# Mutating a nanobody against a SUI1 domain-containing protein

The target is a SUI1 domain-containing protein from Hymenolepididae.

Target sequence: MKRDQNFRFYDPYADEEIEQPEDGLVHIRVHKQAIHKFVTTVSGVPEKYHLRTILKCCMREFGCKGGIKQNNEFNEVMLLQGDRRTGVYEFLTENNLVSPECIRVHGN

Starting nanobody, numbered sequentially along the chain: QVQLQESGGGLVQAGGSLRLSCAASGSTGSINMAGWYRQAPGKQREFVAISIIDVADYAGSVKGRFTISRDNAKNTVYLQMNSLEPEDTAVYYCNVQIGSSEYWGQGTQVTVSA

Folding the sequences together gives this model.
């Protein structure tokens, strides 16, 4: 066997971060890809905002790459390079897109 | 208290242009999100364009032909429609968010003749 006993690439939260909890909240999480490499996931964004447009806003604002993982038309998760938890929270609340009480920012 | 007034619809020949306007009155807040949707007879309402802050996105069928814009001083949203095709015939609805509240216009008919 190749030396794939390194489990750092199969962070259990990476797979769970694809899920859209049925609690009506926006969930902002960070996942460690490697030392000093992070990915931020944002799930539960209301469909009316067209997540691709929010993604474009965030990539411009943070100067980072990002993407959307599609499960179906109602279960999309936004991905942003780096730890953008604070930035996404501020973008959503300061622009009145999502109320603070409807956002859950998860710790490491 | 917020009222949306849509205008600019009508009849136009294929290849022509129209500019839709949607003016919000009775508000002290800025438009955070604006969008245009359309509904042809017997079909579901479909997405046309959206603007969040100053970033816009479009349905694939109208990209390159339609442009959403707005004038924040007038709380007015525009949809410039160029190179119109008969398939663009529909009732067009504006949708805006001001503060935490969402508002919809009454719709304006756009008819594109061959």
């Amino acid at each position: 066997m190749k030396r794939d006993q390194n489990f750092r690439f199969y962070d259990p939260y990476a797979d769970e971060e694809i899920e859209q909890p049925e609690d009506g909240l926006v969930h902002i999480r960070v996942h460690k890809q490697a030392i000093h490499k992070f990915v931020t996931t944002v799930s539960g964004v209301p469909e009316k905002y067209h997540l691709r447009t929010i993604l474009k806003c965030c990539m411009r604002e943070f100067g980072c790459k990002g993407g959307i993982k599609q499960n179906n038309e109602f279960n999309e998760v936004m991905l942003l390079q780096g730890d953008r938890r604070t930035g996404v929270y501020e973008f959503l609340t300061e622009n009145n897109l999502v109320s603070p009480e409807c956002i859950r920012v998860h710790g490491n | 208290q917020v009222q949306l007034q849509e205008s600019g619809g009508g009849l136009v020949q294929a290849g022509g242009s129209l500019r839709l306007s949607c003016a919000a009155s009775g508000s002290t807040g800025s438009i955070n999100m604006a969008g245009w949707y359309r509904q042809a007879p017997g079909k579901q309402r479909e997405f046309v364009a959206i603007s969040i802050i100053d970033v816009a996105d479009y349905a694939g069928s109208v990209k390159g032909r339609f442009t959403i814009s707005r004038d924040n001083a007038k709380n007015t949203v525009y949809l410039q429609m160029n190179s119109l095709e008969p398939e663009d015939t529909a009732v067009y609805y504006c949708n805006v968010q001001i503060g935490s509240s969402e508002y919809w216009g009454q719709g304006t008919q756009v008819t594109v003749s061959a």

All structures and outcomes here are a structural model's predictions, plausible but untested by experiment.

## Design 1

What happens on mutating binder aspartate 57 to alanine, in CDR2?

Prediction: The design ranks far worse than the starting nanobody, which remains the baseline. Asp57 forms salt bridges with target Arg52 and Lys56, whereas the alanine variant cannot be placed reliably on the target. This suggests that the charge pairing anchors the interface.

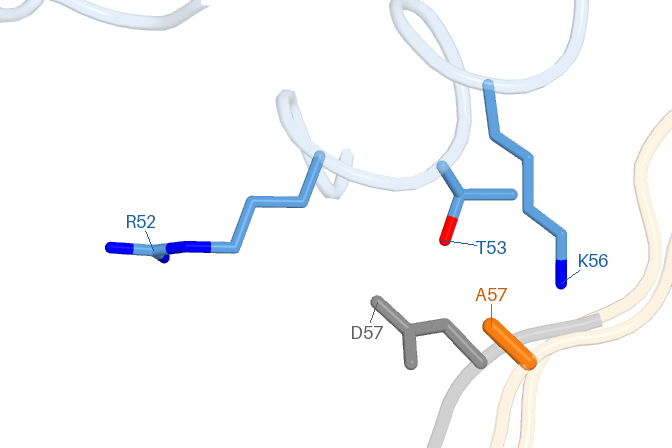
Aspartate 57 to alanine, with the old side chain in gray, the new one in orange, and target Arg52, Thr53 and Lys56 in blue. The close-ups each come from a single predicted structure, whose polar contacts are dashed; only those that persist from model to model count as bonds in the text.

## Design 2

What is the effect of changing binder methionine 33 to tryptophan, in CDR1?

Prediction: The mutation is predicted to be deleterious and is dropped. Met33 rests against target Tyr49, but with tryptophan no dependable arrangement of the complex emerges. The rigid indole may be too bulky for a space that suits flexible methionine.

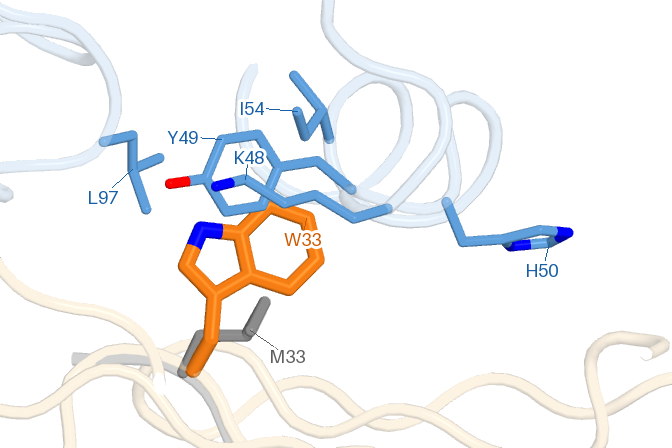
Methionine 33 to tryptophan, with target Lys48, Tyr49, His50, Ile54 and Leu97.

## Design 3

How does the binder respond to mutating isoleucine 53 to glutamine, in CDR2?

Prediction: It ranks better and becomes the baseline. Ile53 lies against target Phe91 and Asn95. Gln53 gives up Phe91 but stays against Asn95 and hydrogen bonds to it, while binder Ile52 loses contact with target Tyr49. Pairing one amide with another appears to outweigh the lost packing.

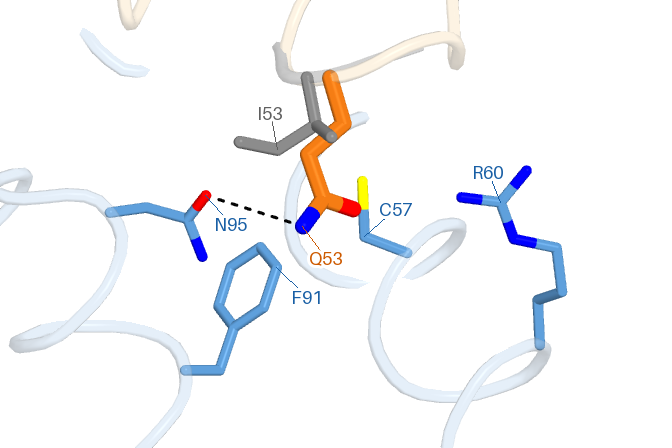
Isoleucine 53 to glutamine, with target Cys57, Arg60, Phe91 and Asn95.

## Design 4

What follows from changing binder isoleucine 50 to phenylalanine, in CDR2?

Prediction: The change is predicted to be neutral, so the baseline keeps Ile50. Either side chain sits against target Tyr49, His50 and Thr53. The aromatic ring seems to fit, but it finds no new partner.

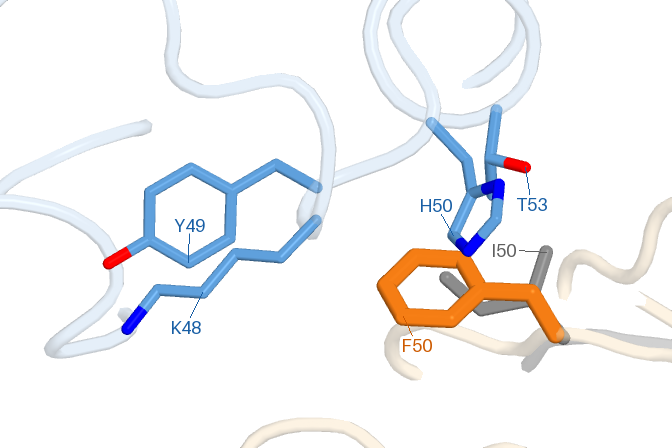
Isoleucine 50 to phenylalanine, with target Lys48, Tyr49, His50 and Thr53.

## Design 5

What does mutating binder aspartate 54 to glutamate do in CDR2?

Prediction: This design ranks worse, and Asp54 stays. Both acids form a salt bridge with target Arg60, glutamate being longer by one methylene, so the contacts do not explain the drop.

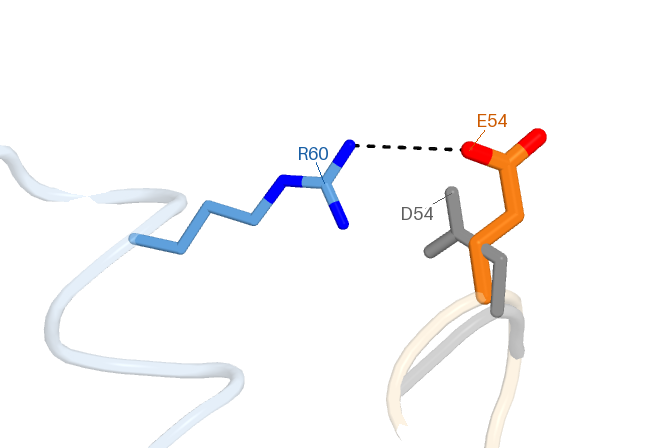
Aspartate 54 to glutamate, with target Arg60.

## Design 6

What happens on changing binder glutamine 97 to leucine, in CDR3?

Prediction: The mutation is predicted to be beneficial and joins the baseline. Gln97 leans on target Tyr49 and hydrogen bonds to it and to the backbone of target Asn96. Leucine instead meets the target's own Leu97. A hydrophobic contact may be worth more here than hydrogen bonds, which must compete with water.

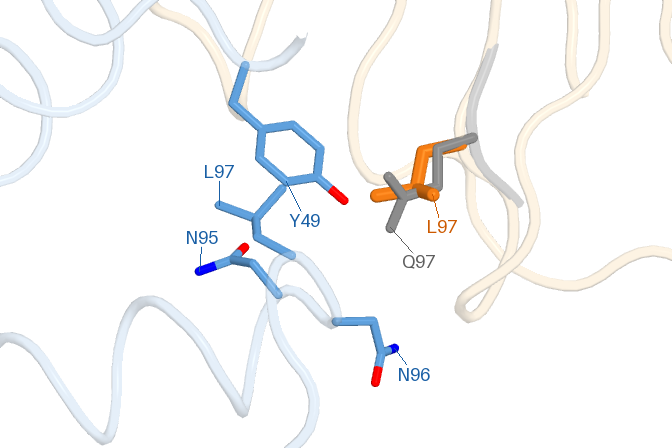
Glutamine 97 to leucine, with target Tyr49, Asn95, Asn96 and Leu97.

## Design 7

How does the binder fare on mutating valine 55 to tyrosine, in CDR2?

Prediction: It ranks far worse, leaving the baseline unchanged. Val55 nestles against Lys56 and Cys57 on a target helix, and tyrosine keeps these partners while also reaching target Arg60. The contacts alone do not account for the decline, though the large ring may be hard to accommodate against the helix.

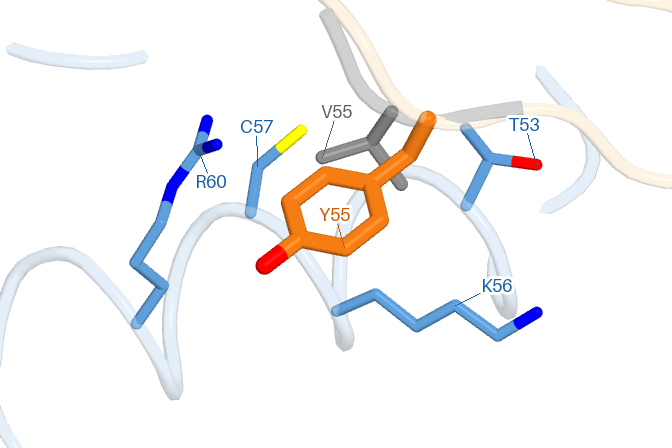
Valine 55 to tyrosine, with target Thr53, Lys56, Cys57 and Arg60.

## Design 8

What is the effect of mutating binder serine 100 to glutamate, in CDR3?

Prediction: The design ranks about level with the baseline, which retains Ser100. Serine only grazes Asn96 in a target loop, while glutamate lies more fully against it. The new charge forms no salt bridge, which may be why it adds little.

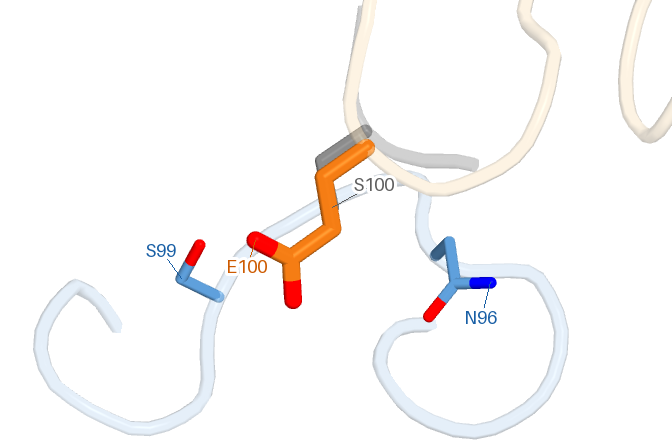
Serine 100 to glutamate, with target Asn96 and Ser99.

## Design 9

What comes of changing binder isoleucine 50 to valine, in CDR2?

Prediction: This mutation is predicted to be neutral and is not carried forward. The shorter valine holds on to target His50 but no longer reaches Tyr49 or Thr53. Isoleucine's nonpolar contact with those target residues apparently contributes little.

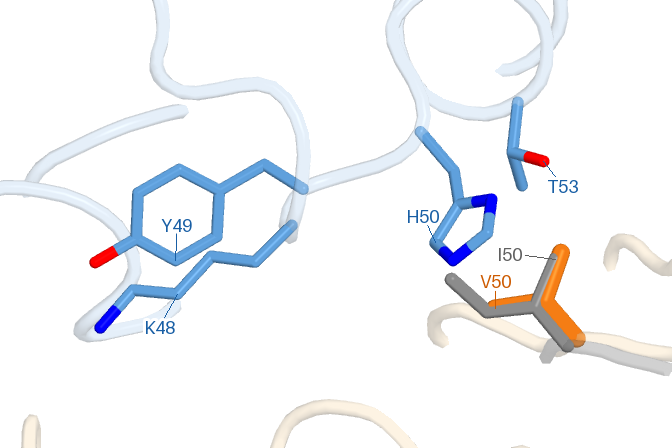
Isoleucine 50 to valine, with target Lys48, Tyr49, His50 and Thr53.

## Design 10

How does the binder respond to changing aspartate 54 to threonine, in CDR2?

Prediction: It ranks worse, so the baseline stands. The salt bridge to target Arg60 gives way to a hydrogen bond. An uncharged hydroxyl is probably a poorer partner for this arginine than aspartate's carboxylate.

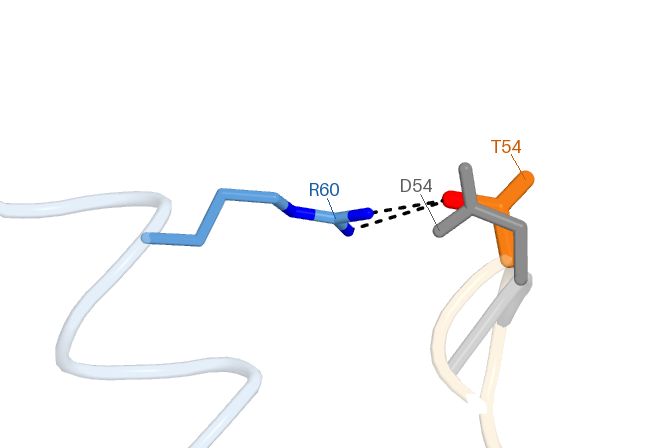
Aspartate 54 to threonine, with target Arg60.

## Design 11

What does mutating binder isoleucine 50 to asparagine do in CDR2?

Prediction: The change is predicted to be beneficial, and this design becomes the baseline. Asn50 stays against target His50, leaves Tyr49, and replaces packing against target Thr53 with a hydrogen bond.

Elsewhere, the backbone of binder Ala56 gains a hydrogen bond to target Lys56, binder Asp57 settles against target Arg52, and binder Asn32 loses contact with target Asn95. The amide seems to suit the threonine hydroxyl and may help seat CDR2 along the helix.

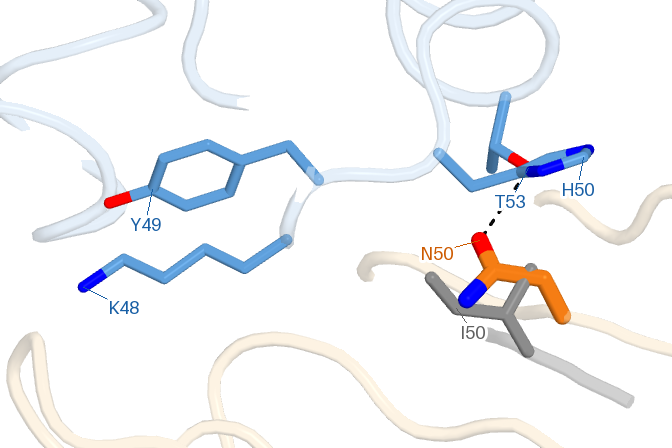
Isoleucine 50 to asparagine, with target Lys48, Tyr49, His50 and Thr53.

## Design 12

What follows from mutating binder valine 55 to isoleucine, in CDR2?

Prediction: The ranking is essentially unchanged, and Val55 is kept. Like tyrosine, isoleucine adds target Arg60 to the existing contacts with Lys56 and Cys57. Since the same partners give such different outcomes, a compact aliphatic shape probably matters more than reaching Arg60.

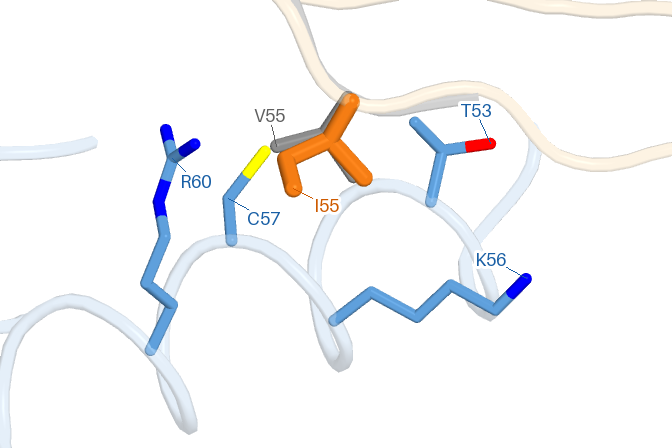
Valine 55 to isoleucine, with target Thr53, Lys56, Cys57 and Arg60.

## Design 13

What happens on changing binder asparagine 50 to leucine, in CDR2?

Prediction: The mutation is predicted to be strongly deleterious, so Asn50 remains. Leucine touches target His50 and Thr53, but its side chain cannot hydrogen bond to the threonine. Leucine and asparagine are similar in size, which points to polarity as asparagine's advantage. That reading also fits the lack of gain from phenylalanine or valine.

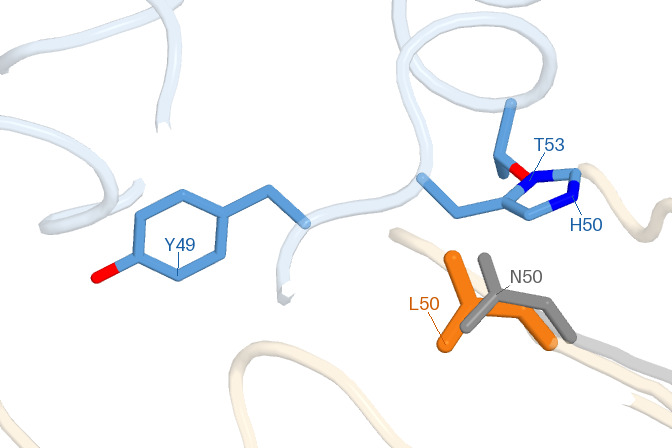
Asparagine 50 to leucine, with target Tyr49, His50 and Thr53.

## Design 14

With Leu97 and Asn50 now in the binder, what does mutating CDR2 aspartate 54 to glutamate do?

Prediction: Here it is predicted to be neutral, and the baseline keeps Asp54. The salt bridge with target Arg60 persists. Binder Asn32 regains target Asn95, and binder Asn50 and Asp57 pack against target Thr53. These additions may offset the cost seen in design 5, suggesting that a mutation's effect depends on the surrounding sequence.

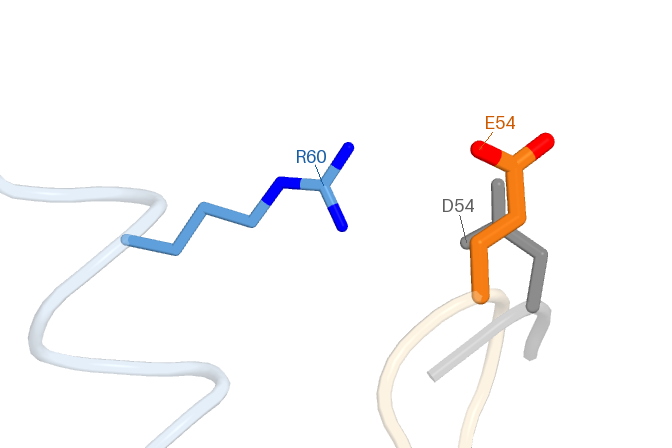
Aspartate 54 to glutamate, shown with target Arg60.

## Design 15

How does the binder fare on changing alanine 56 to asparagine, in CDR2?

Prediction: It ranks about the same, and Ala56 stays. Alanine hydrogen bonds to target Lys56 through its backbone, whereas asparagine only brushes that lysine. Meanwhile binder Asn50 gains packing against target Thr53, which may compensate.

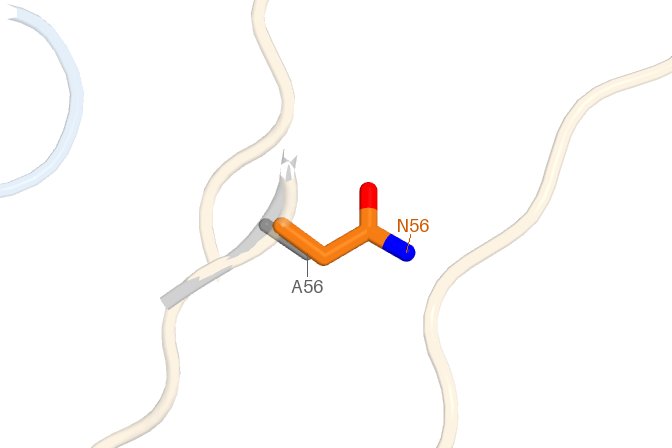
Alanine 56 to asparagine, with no target residue near enough to be drawn.

## Design 16

What is the effect of mutating binder aspartate 57 to arginine, in CDR2?

Prediction: The design ranks far worse and is set aside. In the baseline, Asp57 lies among target His50, Arg52 and Lys56, hydrogen bonding to the histidine and forming salt bridges with the others. With arginine, the model finds no trustworthy placement for the binder. Charge repulsion is plausible, although the alanine result suggests that losing the acid is damaging enough.

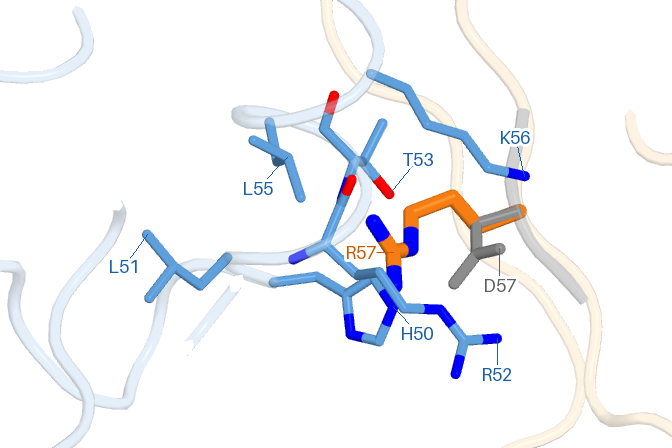
Aspartate 57 to arginine, overlaid on the earlier design's pose, with target residues including His50, Arg52, Thr53 and Lys56.

## Design 17

What comes of changing binder leucine 97 to methionine, in CDR3?

Prediction: The mutation is predicted to be neutral and is not adopted. In the current baseline, binder Leu97 rests against target Lys48 and Tyr49, different partners from those in design 6. Methionine keeps only Tyr49, so either nonpolar side chain appears adequate beside this loop.

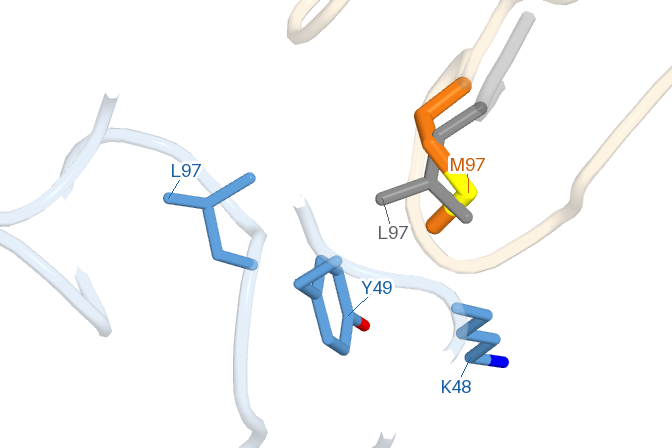
Leucine 97 to methionine, with target Lys48, Tyr49 and Leu97.

## The best design

Design 11 is the best overall, combining isoleucine 53 to glutamine, glutamine 97 to leucine and isoleucine 50 to asparagine. It ranks far better than the starting nanobody, and its interface is predicted with moderate confidence.

Final sequence: QVQLQESGGGLVQAGGSLRLSCAASGSTGSINMAGWYRQAPGKQREFVANSIQDVADYAGSVKGRFTISRDNAKNTVYLQMNSLEPEDTAVYYCNVLIGSSEYWGQGTQVTVSA

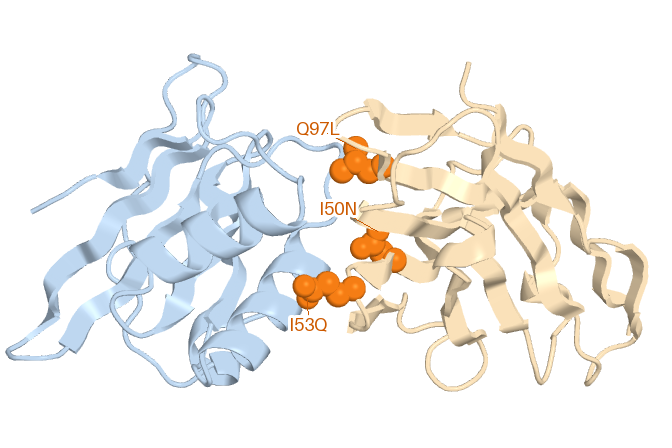
The whole final complex, with the target in pale blue, the binder in pale orange and side chains that differ from the start as orange spheres.

## What this target wants from a binder

The predictions favor an interface carried mainly by CDR2, with acids facing the target's basic helix. Binder Asp57 pairs with target Arg52 and Lys56, and binder Asp54 with target Arg60. Glutamate at position 54 is at best neutral.

They also favor amides at binder positions 50 and 53, hydrogen bonding to target Thr53 and Asn95 respectively. Nonpolar side chains suit the other key binder positions: valine or isoleucine at 55 against target Lys56 and Cys57, and methionine at 33 and leucine or methionine at 97 beside target Tyr49.

The predictions argue against removing or reversing the charge at binder position 57, and against threonine at 54, leucine at 50, tryptophan at 33 and tyrosine at 55. Matching charge, polarity and size appears to matter more than touching additional target residues.